The starting design is an antibody Fv that sits across helices and a neighbouring loop of its target, a DRBM domain-containing protein from Trametes cubensis. Every structure and binding outcome here is predicted by computation, not measured.

Target sequence: MWGYLPQLNQWGGTALNWETERVGGKDHIPIFKAIPVYHGERLEVFAAQGESKKAAKENAAALMAQSGHC

Starting design: VH: QVQLVQSGAEVKKPGASVKVSCKASGYNFRAYAISWVRQAPGQGIEWMGWISPDSGKTNYAQKVQGRVTMTTDRSTSTAYMDLRSLRSDDTAVYYCARGHPLAGFFGANIDSMGVWGQGTTVTVSS VL: DVVMTQSPLSLPVTLGQPASISCRSSQSLVNKFGLIFLNWFQQRPGQSPRRLIYKASDRDSGVPDRFSGSGSGTDFTLKISRVEAEDVGFYYCMQSLQEPLTFGGGTKVEIK

Modelled complex:
């Protein structure tokens, strides 16, 4: 049972990359933002936040997976 | 800046074909689908389908299925829409638009048609 | 196919006054994860369409904040808080939940 981030990274290979940055939070509860980058294009519509860089990427990956056709 | 530039106006007779081009610039052509729509004079907007420049996958609206072929040329960042067996009710302005992002397993229609070409008028008359 | 119904078909407005356009879909535009697949476009006279709103309420880049979108399920609204002369033209809603992508019939906004 895979989470969305590992599956997307395997699917995307070298074409899928991630930009992460700290965008807020307090000293002990940081807020990070992650944006997927596909073929060099920042896909802002899938930007997401989390308490770590990994959590932000996991949340962005979930948004990518959930944004398709029903 | 992202830009889609289409080929010029066409006048055709019934039964002919037309091929409209759509040259993309300002982004990586493989990252988004290209969608095609049309707007008949004084009418609303009708979706015709999309093509993935990344995989070549297409999806055509049922109304034009069998008469349309969409293609891309990644080396020139250009999409093409070829509509055959033209009828007078195919008279319209044809638009390309940057469709959904191609990232992910499912396609992502949540962000669709954010950038449009200038339109190509196709007139079909006897 | 998802049928999109807009009202009014024609909307004469006075400069500086608000305008409101309704769009109704024949089925819910919310997917099982709560994402909303409703978009608004503006087409000025003689121009190609321009996306204003996606996800029912998210303004596209460069769209003035006098434009706002709201709604969920099957009922959606586009509002212009203070109409300007440049806002004249046609407005269309579009659903992108399922293919074929379908547009409303349009609303003509004009200055009276």
């Amino acid at each position: 049972m895979w989470g969305y981030l590992p599956q997307l990274n395997q699917w995307g290979g070298t074409a899928l990359n991630w930009e992460t940055e700290r965008v807020g939070g307090k000293d002990h509860i940081p807020i990070f933002k992650a944006i997927p980058v596909y073929h060099g294009e920042r896909l802002e519509v899938f930007a997401a936040q989390g308490e770590s860089k990994k959590a932000a990427k996991e949340n962005a990956a979930a948004l990518m997976a959930q944004s398709g056709h029903c | 800046q992202v830009q889609l530039v289409q080929s010029g106006a066409e006048v055709k007779k019934p039964g002919a074909s037309v091929k409209v081009s759509c040259k993309a610039s300002g982004y990586n052509f493989r990252a988004y689908a290209i969608s095609w729509v049309r707007q008949a004079p004084g009418q609303g907007i009708e979706w015709m389908g999309w093509i993935s420049p990344d995989s070549g996958k297409t999806n055509y609206a049922q109304k034009v299925q069998g008469r349309v072929t969409m293609t891309t040329d990644r080396s020139t960042s250009t999409a093409y829409m070829d509509l055959r067996s033209l009828r007078s009710d195919d008279t319209a302005v044809y638009y390309c638009a940057r469709g959904h992002p191609l990232a992910g397993f499912f396609g992502a229609n949540i962000d669709s048609m954010g950038v449009w070409g200038q339109g190509t008028t196709v007139t079909v008359s006897s | 196919d998802v049928v999109m119904t807009q009202s009014p078909l024609s909307l004469p407005v006075t400069l500086g006054q608000p305008a409101s356009i309704s769009c109704r879909s024949s089925q819910s535009l919310v997917n099982k994860f709560g994402l909303i697949f409703l978009n608004w476009f503006q087409q000025r006279p003689g121009q190609s369409p321009r996306r204003l709103i996606y996800k029912a309420s998210d303004r596209d880049s460069g769209v003035p904040d006098r434009f706002s979108g709201s709604g969920s399920g099957t009922d959606f609204t586009l509002k212009i808080s203070r109409v300007e002369a440049e806002d004249v033209g046609f407005y269309y809603c579009m659903q992108s939940l399922q293919e074929p992508l379908t547009f409303g019939g349009g609303t003509k906004v004009e200055i009276k």

Binder residues carry H: for the heavy chain or L: for the light, numbered sequentially along each chain; target residues have no prefix. CDR-H1 and CDR-H2 meet Y38, H39, E41 and L43, with hydrogen bonds from H:N28 and H:D54. CDR-H3 spreads over a largely hydrophobic surface that includes L8, W11, F46 and A65, while CDR-L1 rests on the helix bearing L63, Q66 and S67.

How does the mutant H:G104W/L:K32F/L:E99N compare with the starting design?

Result: It ranks far lower, and no reliable complex is predicted. H:G104 in CDR-H3 lies just within reach of L8, W11 and M64, whereas neither light-chain residue has a steady target contact. Tryptophan may not fit in the glycine's place, though the mutations cannot be judged separately.

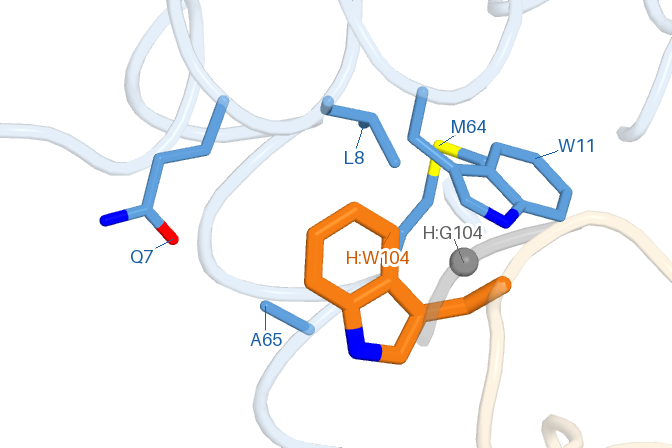
H:G104W near L8, W11 and M64, with the old side chain in gray, the new in orange and target residues in blue. Throughout, dashed lines are the polar contacts of just the one model drawn; a bond that most other predictions lack is treated as absent in the text.

What does H:F106G, in CDR-H3, do on its own?

Result: It comes out ahead in the prediction and becomes the running best. The phenylalanine lies against A65, while glycine only grazes C70. Elsewhere, the H:G104 backbone gains a hydrogen bond to W11, H:A31 reaches Y38 and H:Y32 reaches E41. Removing the ring plausibly lets the loops settle closer.

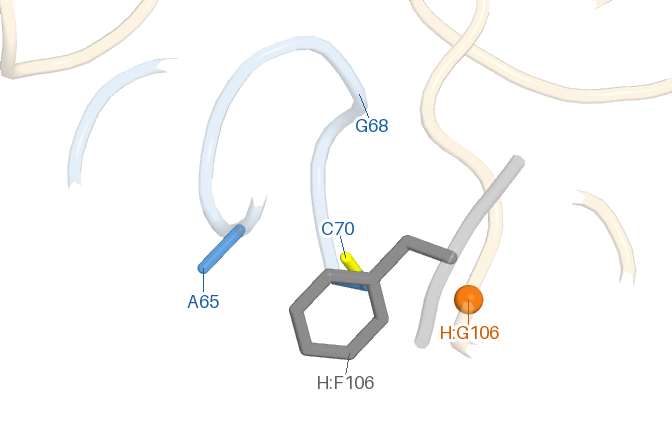
H:F106G beside target residues A65, G68 and C70.

With H:G106 in place, how does H:D54G/H:D111E/L:F33M fare?

Result: This mutant underperforms in silico. L:M33 adds A62 and L63 to that position's contact with Q66, but H:E111 largely slips off V45, and glycine loses the hydrogen bonds of H:D54 to Y38 and H39. The heavy-chain losses probably outweigh the added packing.

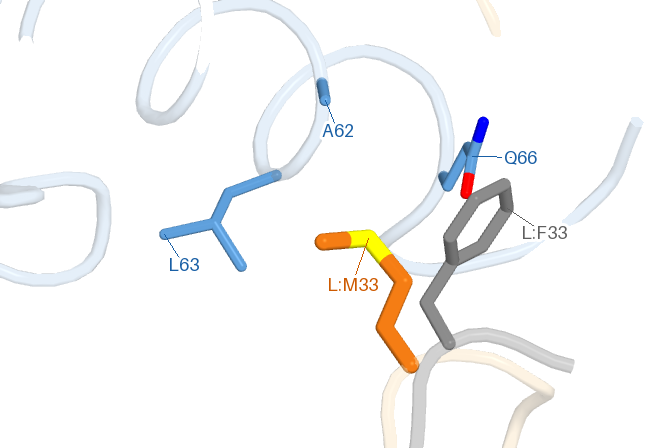
L:F33M with target residues A62, L63 and Q66.

Where does the CDR-H3 mutation H:L102V rank?

Result: It is about level with the running best and is not kept. Leucine touches W11, F46 and M64; the shorter valine touches Y38 instead. H:D54 shifts its packing from H39 to Y38, H:A31 leaves Y38, and H:G104 loses its bond to W11. The site appears to tolerate different hydrophobic shapes.

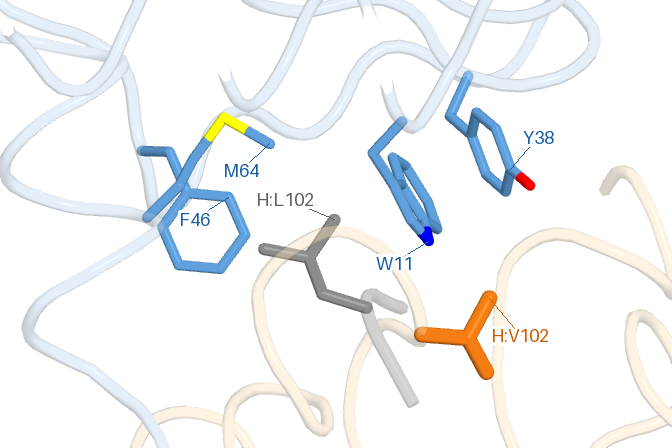
H:L102V among target residues W11, Y38, F46 and M64.

What follows from H:N28L/H:D54N/L:F33Y?

Result: The mutant falls far behind, with no dependable placement on the target. Leucine cannot reproduce the side-chain hydrogen bond from H:N28 to the H39 backbone, and asparagine removes the charge of H:D54 beside Y38 and H39. Disturbing these polar contacts is a likely cause, although the new hydroxyl near Q66 could contribute.

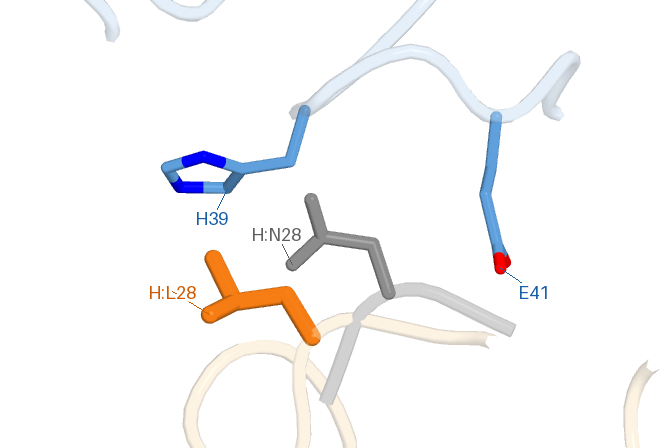
H:N28L next to target residues H39 and E41.

How does the prediction treat H:G104P/H:F105L/L:L35V?

Result: It is far inferior by the score, and its binding mode is uncertain. Proline restricts the backbone and removes its amide hydrogen just where H:G104 bonds to W11. The other mutations shrink side chains that cover L8, W11 and A65 (H:F105) and L63, Q66 and S67 (L:L35). Any of these could be responsible.

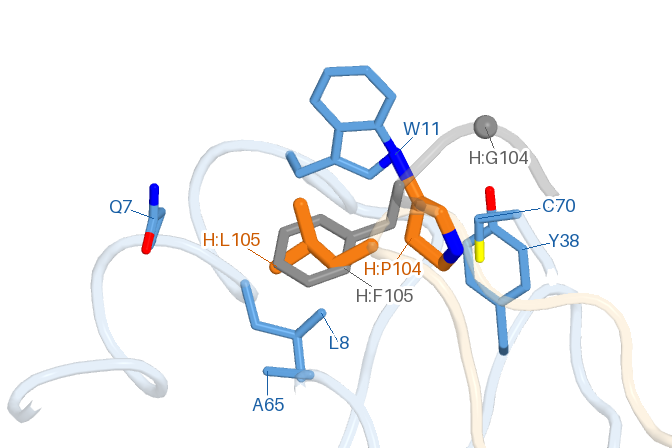
H:G104P and H:F105L with target residues L8, W11, Y38 and A65.

What is the effect of H:P101A/H:D111P/L:F33L?

Result: The combination is predicted to diminish binding sharply, and no clear complex emerges. In the running best, H:P101 rests on L43 and F46, H:D111 on V45, and L:F33 on Q66. Removing one proline and introducing another may reshape CDR-H3.

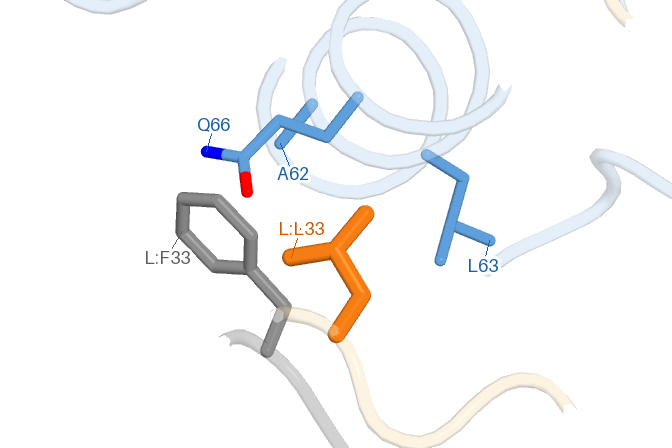
L:F33L alongside target residues A62, L63 and Q66.

And H:P101Y/H:N109W/H:I110N, all within CDR-H3?

Result: This mutant ranks far lower, without a trustworthy pose. Large rings replace the proline on L43 and F46 and an asparagine that skims S67. Meanwhile H:I110, which covers V45, F46 and S67, turns polar. Crowding and lost hydrophobic contact are both reasonable suspects.

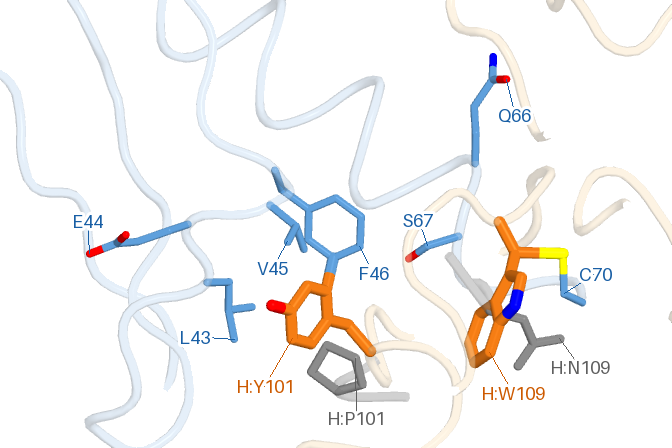
H:P101Y and H:N109W with target residues L43, V45, F46 and S67.

How does H:R30L/H:F105Y/L:F33W compare?

Result: It outperforms the running best in silico and takes its place. H:Y105 keeps a ring on L8, W11 and A65 and adds packing and a hydrogen bond with Q7, although the H:G104 bond to W11 disappears. H:L30 still meets H39, and L:W33 still meets Q66. Tyrosine seems suited to a hydrophobic patch with a polar edge, but this mutant alone cannot assign the credit.

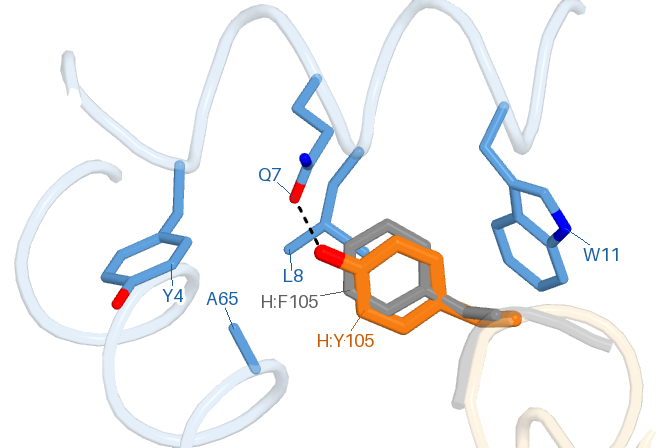
H:F105Y with target residues Q7, L8, W11 and A65.

On that background, what does H:A108L do in CDR-H3?

Result: It comes out behind. Alanine only brushes F46, S67 and G68, whereas leucine presses against F46 and S67. However, H:I110 loses S67, L:L35 loses Q66, and L:N31 gives up its hydrogen bond to the Q66 backbone. The extra bulk apparently displaces its neighbours.

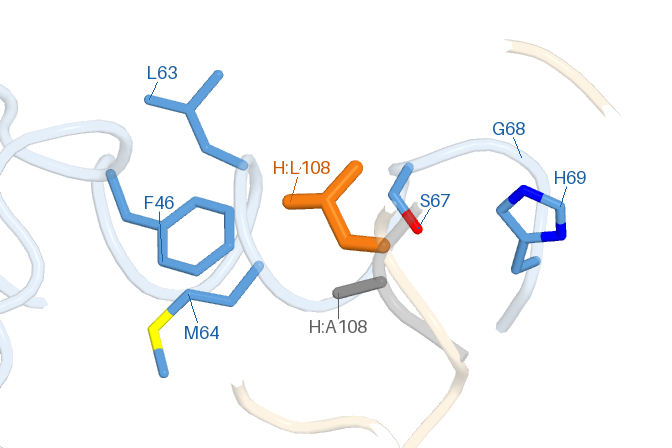
H:A108L near target residues F46, S67 and G68.

Where does H:A31V, in CDR-H1, leave the design?

Result: It underperforms by a wide margin. Valine touches Y38 and E41 just as alanine does, but the antibody shifts on the target. H:N28 and H:L30 stop packing against H39, and H:D54 loses its hydrogen bond to it. New contacts with Q66 and S67 do not compensate, suggesting that the original fit needs a small residue here.

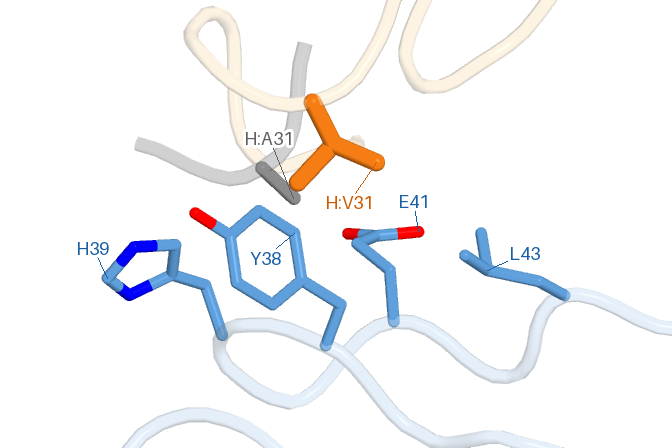
H:A31V beside target residues Y38, H39 and E41.

What happens with H:L102M/H:I110L/L:L97F?

Result: This mutant is superior by the score and becomes the running best. H:M102 retains W11, Y38, L43 and M64, and H:L110 retains S67, but both positions lose F46. In CDR-L3, L:F97 just reaches H69 and C70, where leucine has no steady contact. Flexible methionine may fit its hydrophobic surroundings more comfortably, but the contacts do not clearly explain the gain.

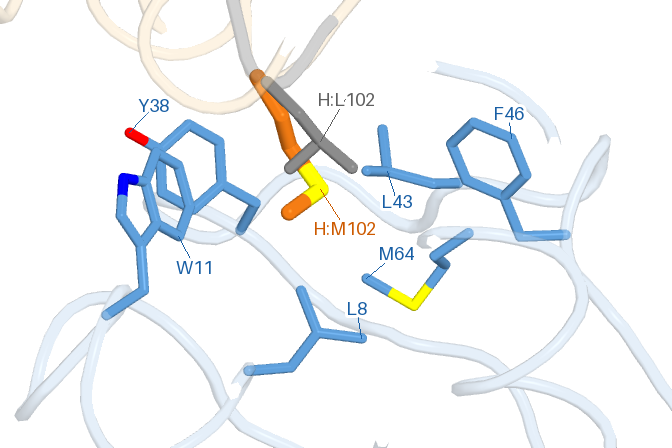
H:L102M among target residues W11, Y38, L43, F46 and M64.

From there, how does H:N28K/H:A108G/H:D111L fare?

Result: It ranks lower. H:K28 keeps the backbone hydrogen bond to E41 but loses the asparagine's bond to H39. H:G108 gains a backbone bond with G68, H:L111 adds F46 to V45, and CDR-L1 picks up contacts with H69 and C70. Yet H:N109 loses its backbone bond with S67, H:A31 leaves Y38 and L:L35 leaves L63. The established contacts seem to matter more than their replacements.

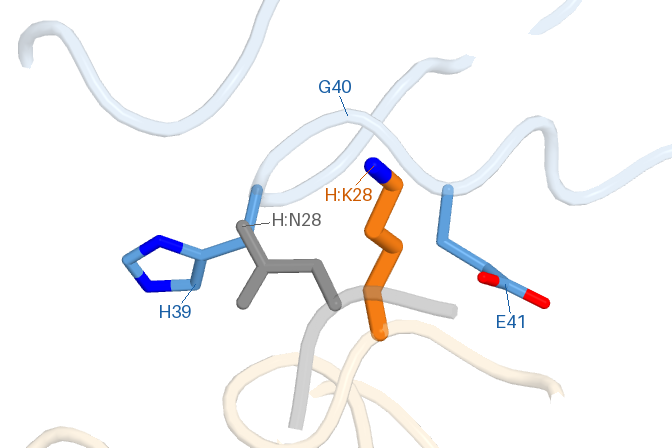
H:N28K with target residues H39, G40 and E41.

What is predicted for H:Y105F/H:A108G/L:W33F?

Result: It comes out behind the running best. H:F105 covers the same residues as tyrosine, but L:F33 lacks the tryptophan's contact with H69. The H:N109 backbone bond with S67 is lost, as in the other mutant containing H:A108G, so glycine may loosen this stretch of the loop.

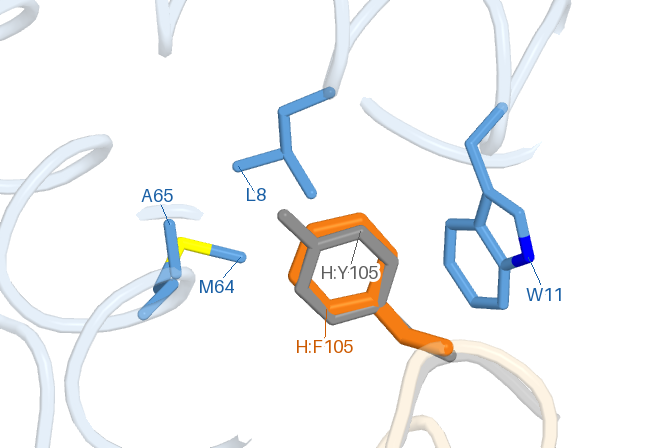
H:Y105F near target residues L8, W11, M64 and A65.

What about H:Y105F by itself?

Result: It is predicted to diminish binding, which isolates a benefit of the tyrosine hydroxyl. Both rings lie on L8, W11 and A65, and the earlier hydrogen bond to Q7 is not evident in the running best, so the contacts leave this preference unexplained.

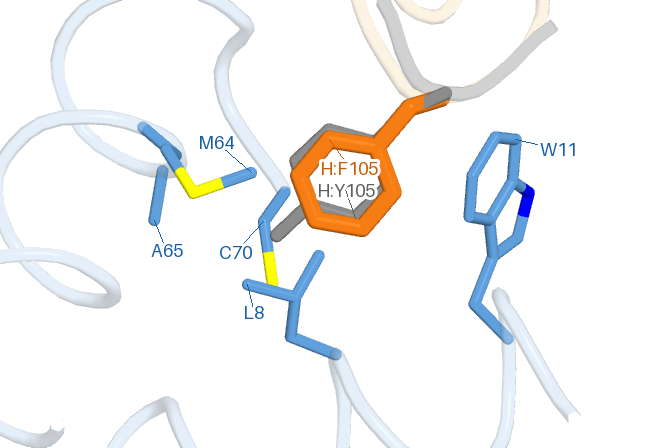
H:Y105F with target residues L8, W11, A65 and C70.

How does the CDR-H3 mutation H:S112W rank?

Result: It is inferior by the score. Neither serine nor tryptophan makes steady contact with the target, and L:F37 even gains a contact with C70. The interface offers no direct explanation; an effect on the loop's shape is possible.

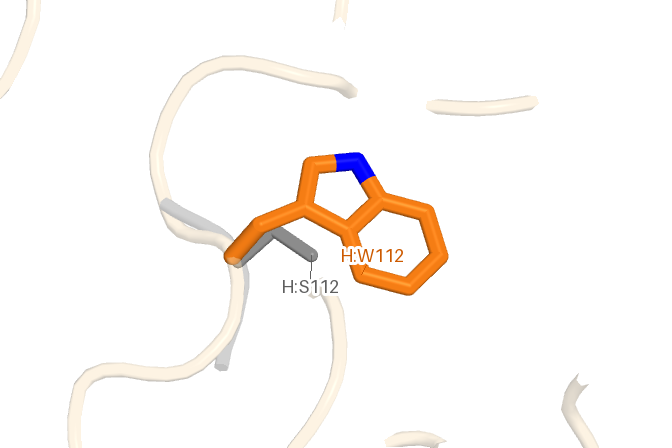
H:S112W, with no target residue close enough to be drawn.

The best design overall combines H:R30L/H:L102M/H:F105Y/H:F106G/H:I110L with L:F33W/L:L97F. It ranks far higher than the starting design, and its interface is predicted with moderate confidence.

Final design: VH: QVQLVQSGAEVKKPGASVKVSCKASGYNFLAYAISWVRQAPGQGIEWMGWISPDSGKTNYAQKVQGRVTMTTDRSTSTAYMDLRSLRSDDTAVYYCARGHPMAGYGGANLDSMGVWGQGTTVTVSS VL: DVVMTQSPLSLPVTLGQPASISCRSSQSLVNKWGLIFLNWFQQRPGQSPRRLIYKASDRDSGVPDRFSGSGSGTDFTLKISRVEAEDVGFYYCMQSFQEPLTFGGGTKVEIK

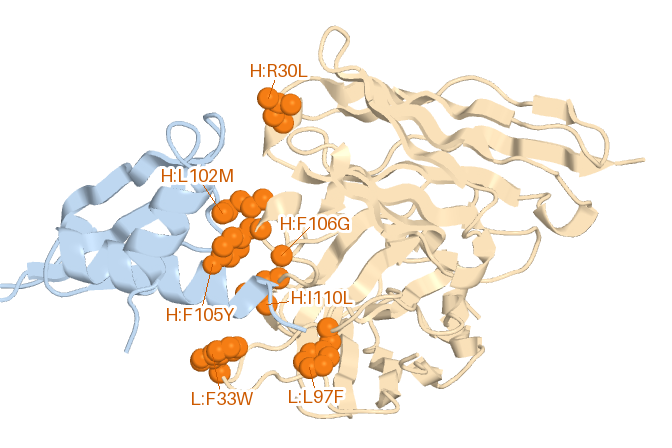
The whole final complex, with the target in pale blue, the binder in pale orange and side chains that differ from the start as orange spheres.

Against this target, the predictions favor a binder that joins polar anchors to a hydrophobic centre. At Y38, H39 and E41, they favor the hydrogen-bonding side chains of H:N28 and H:D54, with a small alanine at H:31. In CDR-H3, they favor H:P101 against L43 and F46, a hydrophobic residue such as H:M102 among W11, Y38 and M64, tyrosine over phenylalanine at H:105, and glycine at H:106. H:D111 stays against V45. Around Q66 and S67, the preferred design keeps hydrogen bonds from L:N31 and the H:N109 backbone, supported by packing from H:L110, L:W33, L:L35 and L:F37.

The clearest things to avoid, each shown by a single mutation, are added bulk at H:A31, H:A108 or H:S112 and loss of the H:Y105 hydroxyl. Replacing H:N28, H:D54, H:P101, H:G104 or H:D111 also looks unfavorable, though that evidence comes only from combined mutations. In these predictions, a new contact tends not to pay when it costs the existing hydrogen bonds to H39, Q66 or S67.